The target protein TraJ, a conjugal transfer protein from Alphaproteobacteria, presents a long, mostly helical surface on which leucines and isoleucines alternate with charged and polar groups. A binder has to cover the hydrocarbon without stranding those groups or crowding the helices. The starting design is a 71-residue minibinder that meets this surface with two helices.

Target: MTAPKRMLLKAYVKPELHKRITDHAKRTKLSASRVVERVLETGKLPDQSLDQAILHLLEINADQARLGNLLLKGINEASDGHLVRQMQTLLKDVRSTQGQIKAKVARLRP

Starting binder: MKKSKEELEKEKEEYMEFVLEKAMQLKYNADKTDKLVDKLEASDDVKEMKKIIKEILEIFKKMEKIFKQLE

Folding the sequences together gives this model.
Amino acid sequence: MTAPKRMLLKAYVKPELHKRITDHAKRTKLSASRVVERVLETGKLPDQSLDQAILHLLEINADQARLGNLLLKGINEASDGHLVRQMQTLLKDVRSTQGQIKAKVARLRP
Amino acid sequence: MKKSKEELEKEKEEYMEFVLEKAMQLKYNADKTDKLVDKLEASDDVKEMKKIIKEILEIFKKMEKIFKQLE
Repeated sequence: MTAPKRMLLKAYVKPELHKRITDHAKRTKLSASRVVERVLETGKLPDQSLDQAILHLLEINADQARLGNLLLKGINEASDGHLVRQMQTLLKDVRSTQGQIKAKVARLRP
Repeated sequence: MKKSKEELEKEKEEYMEFVLEKAMQLKYNADKTDKLVDKLEASDDVKEMKKIIKEILEIFKKMEKIFKQLE
């Protein structure tokens, strides 16, 4: 058995990173593939799990602000009692979710 | 407790990966909600609005189950 063959790894990268990699390959007379391989061999794979989790949770709260505002407007303006009650229920859920997210983010931060 | 420093660091990393997975599941469901909010904002039909709100309520029930796994 000879040395293992290199395997294909496909990725899309931002144009800026693509240019940085190809420019570096030219300067060092390496293929772009060799540049990427060496970076991965000598670098650490990113551990962004905590930061990404916090970002996702905070994004949910930001996105839900629009829903919360729409529900408050609807509660004050809608004439259908059943619709108002559904909006009130959902608004409580939105606020509960926001509170849970804030609590989890606080526990995740160092 | 007889855990080594290495075992404690591995457990912390595994927990953080689990938390990331659940945060991504929550974000996916929140993004679905956001699309339904676009429809709700554009709607002027009470029957349609009730249906959309019911769909959003079901998504929030899924999100609450995911939050319970993060305890």

All structures and outcomes here are computed predictions, and no binding has been measured. Each round alters the parent sequence, meaning the best binder so far, and is compared with it.

Round 1 tests M49G in helix 2, where the binder's methionine rests against target Leu83. Predicted binding is reduced, and the parent stays. The variant has no reliable placement on the target. Glycine probably costs both the hydrophobic contact and some helix stability.

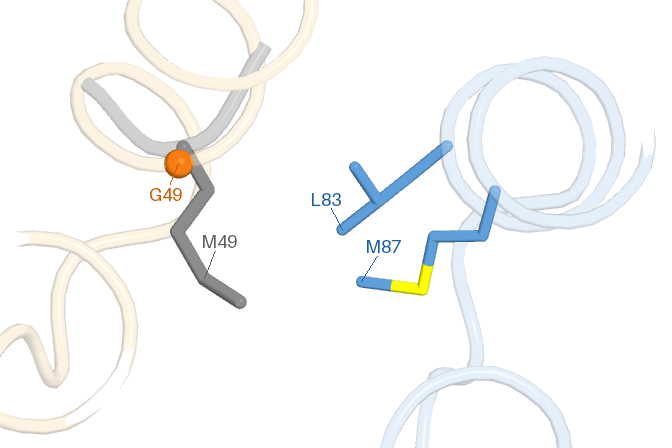
M49G beside target Leu83 and Met87, with the old side chain gray, the new one orange and target residues blue. These views use one predicted model apiece and draw its polar contacts as dashes; the text counts only contacts that most of the models share.

Round 2 makes A23W in helix 1, replacing a methyl group that sits against target Ala53 and Leu57. The substitution reduces predicted binding and is dropped. No trustworthy complex emerges, plausibly because an indole cannot fit where the helices approach so closely.

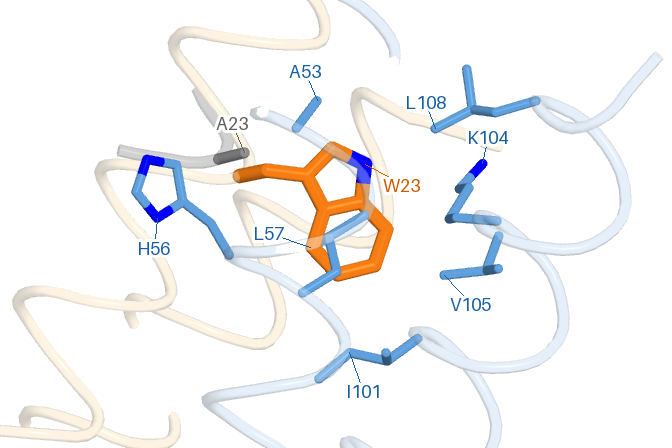
A23W laid onto the parent's pose, near target Ala53, His56, Leu57 and Leu108.

Further along helix 1, round 3 introduces A30S at an alanine touching target Ile60. Predicted binding is improved, and this becomes the parent sequence. Serine keeps the contact and hydrogen bonds to target Gln64, while binder Ile53 gains contact with target Leu90. A small hydroxyl seems to suit this border between nonpolar and polar surface.

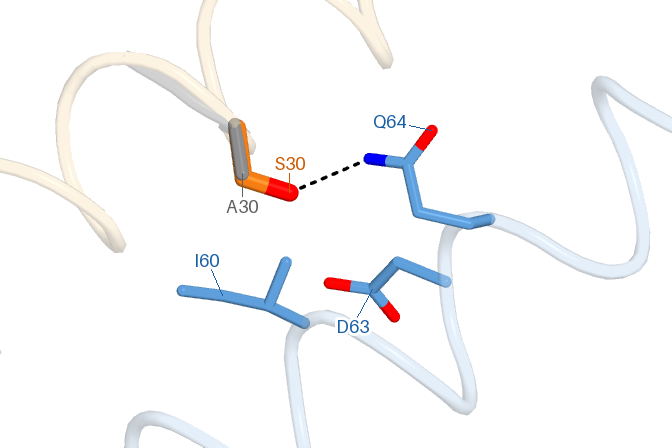
A30S with target Ile60, Asp63 and Gln64.

In round 4, V46Y replaces a helix 2 valine lying against target Asp80 and Leu83. The result is reduced predicted binding, so valine stays. Tyrosine keeps both partners, reaches target Ala78 and hydrogen bonds to the backbone of target Ser79. These added contacts do not explain the loss.

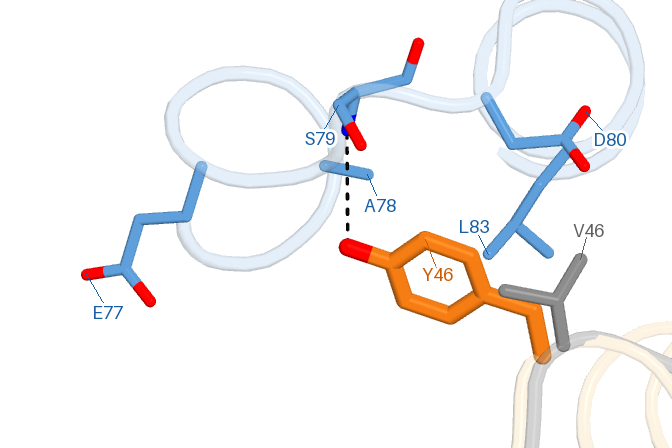
V46Y with target Glu77, Ala78, Ser79, Asp80 and Leu83.

Round 5 tries L40V, shortening the helix 1 side chain that meets target Leu70. Predicted binding is sharply reduced, and the variant is discarded. Its position on the target is uncertain. Valine may fall short of Leu70, and its β-branching is less favorable in a helix.

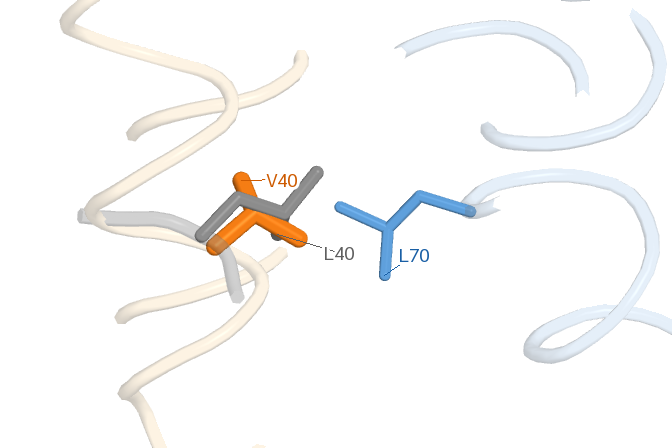
L40V laid onto the parent's pose, opposite target Leu70.

Binder Leu26, in helix 1, only grazes target Leu57 and Ile60, and round 6 changes it with L26F. Predicted binding is greatly reduced, and leucine is retained. The prediction settles on no dependable arrangement, perhaps because the rigid ring disturbs packing within the binder or against the target.

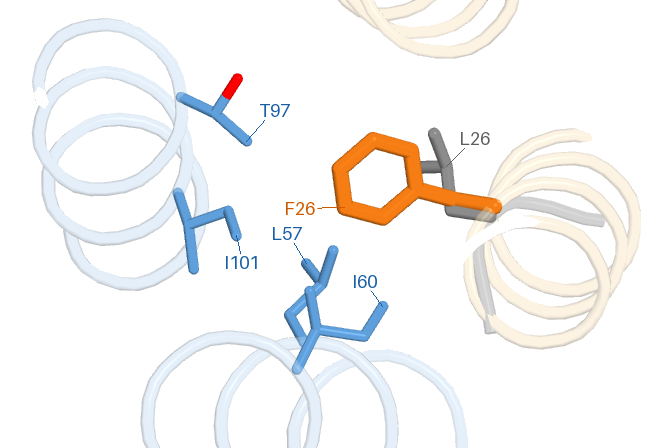
L26F with target Leu57, Ile60, Thr97 and Ile101.

Round 7 makes V19A at the helix 1 contact with target Leu108. With alanine, predicted binding is reduced, so the parent stands. The methyl group only brushes target Ala53 and Leu108, suggesting that it leaves space that valine fills.

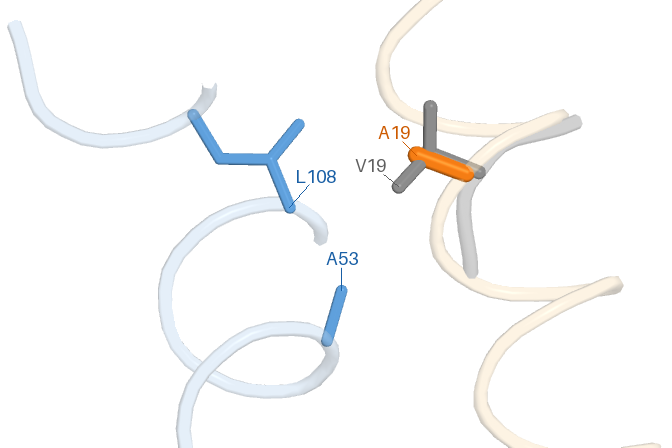
V19A with target Ala53 and Leu108.

Round 8 combines V19Y/L40F/E64Q. Binder Val19 and Leu40 meet target Leu108 and Leu70, respectively, and binder Glu64 hydrogen bonds to target Gln100. The set reduces predicted binding severely and is rejected. No credible binding mode remains. Two new rings could crowd the interface, but the three effects cannot be separated.

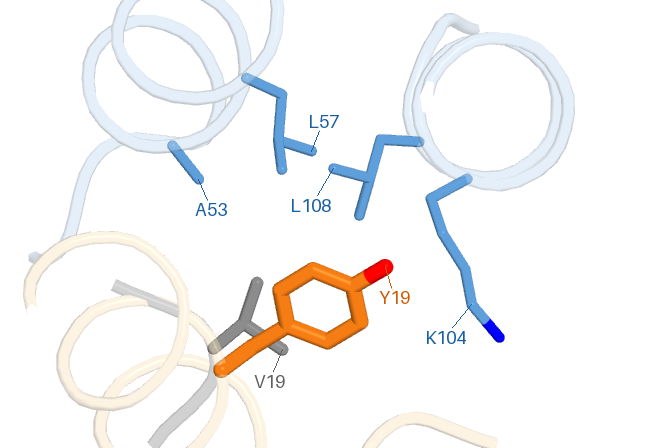
V19Y with target Ala53, Leu57, Lys104 and Leu108.

Round 9 tests M24Y in helix 1, where methionine makes only glancing contact with target His56. Predicted binding is reduced, and the substitution is dropped. Tyrosine touches His56 just as lightly, and binder Asp34 gains a salt bridge to target Arg66. Neither accounts for the decline.

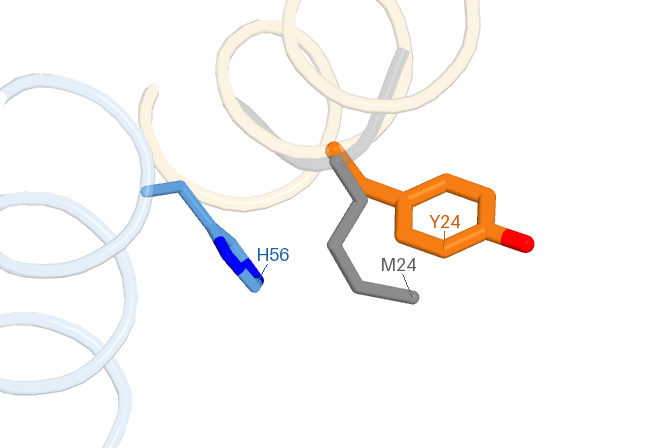
M24Y beside target His56.

Round 10 puts M24T at the same position, on the fringe of target His56. This time predicted binding is improved, and threonine enters the parent sequence. Its contact with His56 is also marginal. A compact side chain may suit this edge better than methionine or tyrosine, though the contacts offer no explanation.

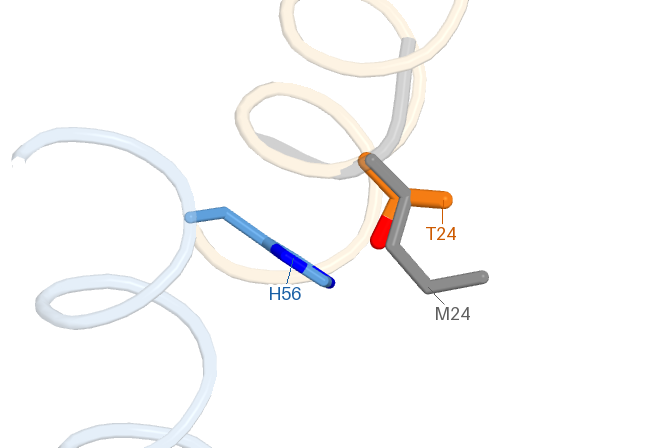
M24T beside target His56.

In round 11, K27Q replaces a helix 1 lysine that lies along target His56, Glu59 and Ile60 and forms a salt bridge with target Asp63. A large reduction in predicted binding follows, so lysine stays. Glutamine keeps only His56 and Ile60. Binder Ala23 gains contact with His56, but binder Val37 loses target Arg66 and binder Glu64 loses its hydrogen bond to target Gln100. This acidic patch probably favors lysine's charge and reach.

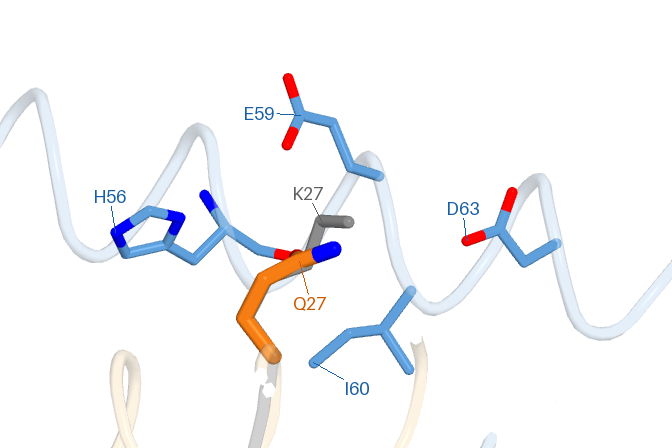
K27Q with target His56, Glu59, Ile60 and Asp63.

Round 12 combines L26F/D34E/K50Q. Binder Leu26 skims target Leu57 and Ile60, and binder Asp34 now sits against the like-charged target Asp63. Binder Lys50 pairs with target Asp80 and contacts His82, Leu83 and Gln86. Predicted binding is strongly reduced, and none of the three is kept. The complex cannot be modelled with confidence. L26F alone did comparable damage, so little can be inferred about the other two.

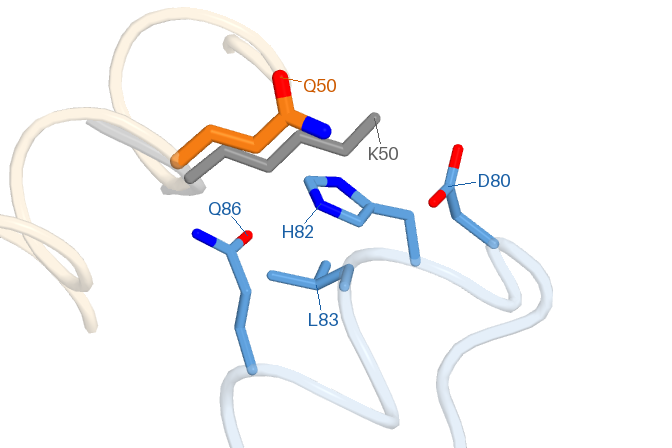
K50Q laid onto the parent's pose, with target Asp80, His82, Leu83 and Gln86.

Round 13 introduces I53K in helix 2, where isoleucine nestles among target Gln86, Met87 and Leu90. Predicted binding is reduced, leaving the parent in place. The binder docks differently, with the lysine hydrogen bonding to target Gln52 and touching Ala53. The original, largely nonpolar patch presumably resists burying a charge.

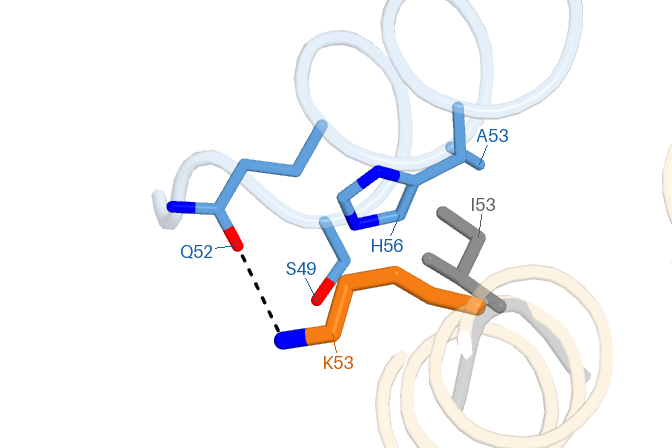
I53K with target Ser49, Gln52, Ala53 and His56, the parent binder laid onto the new pose.

Round 14 makes M16H in helix 1, at a methionine now only loosely touching target Asp47, Ser49 and Leu50. Predicted binding is greatly improved, and the variant becomes the parent. Histidine hydrogen bonds to Asp47 and settles against both it and Leu50. The imidazole likely works by offering a donor to the carboxylate and a flat surface to the leucine.

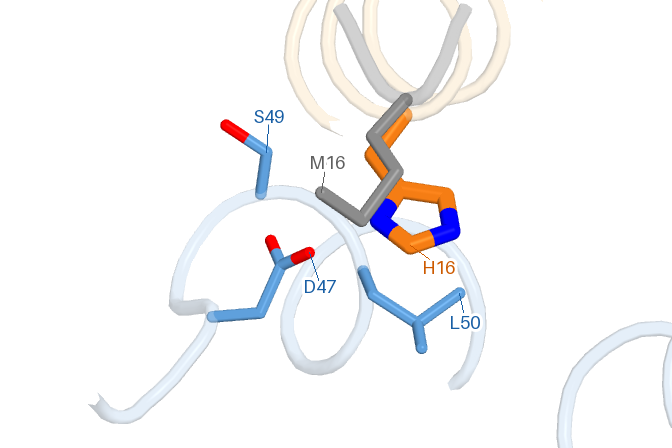
M16H with target Asp47, Ser49 and Leu50.

Round 15 tests N29Y/D34N/F60M. Binder Asn29 has no consistent partner, and binder Asp34 abuts target Asp63. Binder Phe60, in helix 2, contacts target Gln64, Leu67, Leu90, Asp93 and Val94. Together the substitutions improve predicted binding, and all are carried forward. Tyr29 also lacks a steady partner, Asn34 hydrogen bonds to Asp63, and Met60 keeps Gln64, Asp93 and Val94. Exchanging repulsion for a hydrogen bond is a plausible cause, but no substitution here is tested alone.

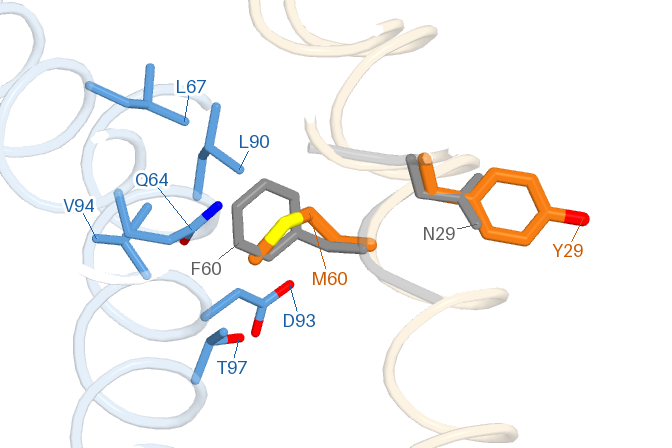
F60M and N29Y with target Gln64, Leu67, Leu90, Asp93, Val94 and Thr97.

In round 16, E64M removes the helix 2 carboxylate that hydrogen bonds to target Gln100. Predicted binding is essentially unchanged, and the parent is kept. Methionine leans against target Asp93 instead, so the hydrogen bond appears dispensable or is offset by this contact.

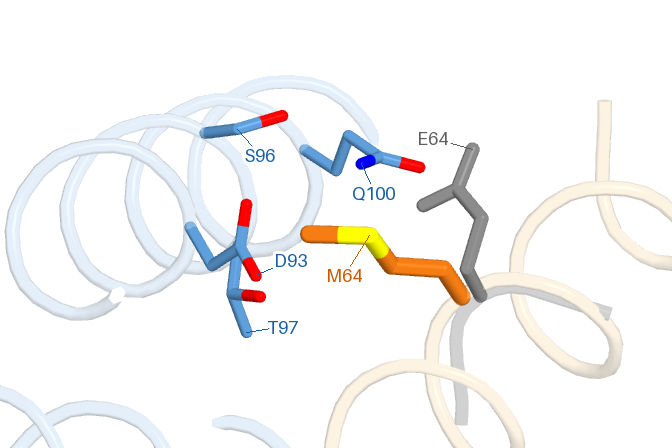
E64M with target Asp93, Ser96, Thr97 and Gln100.

Round 17 tries L57T at a helix 2 leucine adjoining target Leu90. The substitution leaves predicted binding about the same and is not adopted. Threonine scarcely reaches Leu90, but binder Ile56 gains contact with target Leu67, which may compensate.

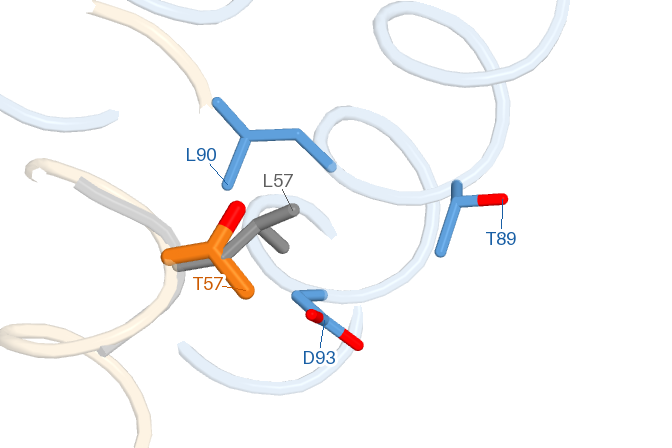
L57T with target Thr89, Leu90 and Asp93.

The best design comes from round 15 and carries M16H/M24T/N29Y/A30S/D34N/F60M. Its predicted binding is greatly improved over the start, and its interface is modelled with confidence.

Final binder: MKKSKEELEKEKEEYHEFVLEKATQLKYYSDKTNKLVDKLEASDDVKEMKKIIKEILEIMKKMEKIFKQLE

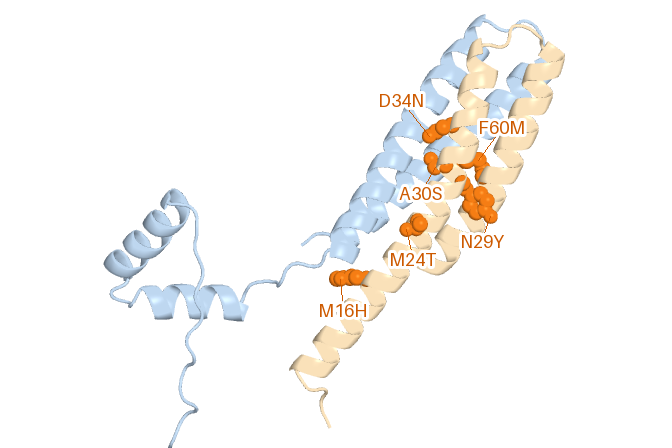
The final complex, target pale blue and binder pale orange, with side chains that differ from the start as orange spheres.

Against this target, the predictions favor closely fitted nonpolar side chains at binder positions 19, 23, 40, 49 and 53: valine against target Leu108, alanine against Ala53 and Leu57, leucine against Leu70, methionine against Leu83, and isoleucine against Met87 and Leu90. The target's acidic groups are best met by hydrogen bond donors or positive charge. Binder His16 faces Asp47, and binder Lys27, Ser30 and Asn34 line the patch around Glu59 and Asp63. In the final model, the hydrogen bonds to Asp63 come from Ser30 and Asn34, and the lysine's salt bridge is absent. Salt bridges from binder Asp38 and Glu41 to target Arg66, and from binder Lys50 to target Asp80, persist but are not tested individually.

Binder positions 57 and 64 tolerate the single substitutions tried, and position 24 prefers threonine. The predictions disfavor aromatic rings at 23, 24, 26 and 46, smaller side chains at 19, 40 and 49, glutamine in place of Lys27, and a positive charge at 53.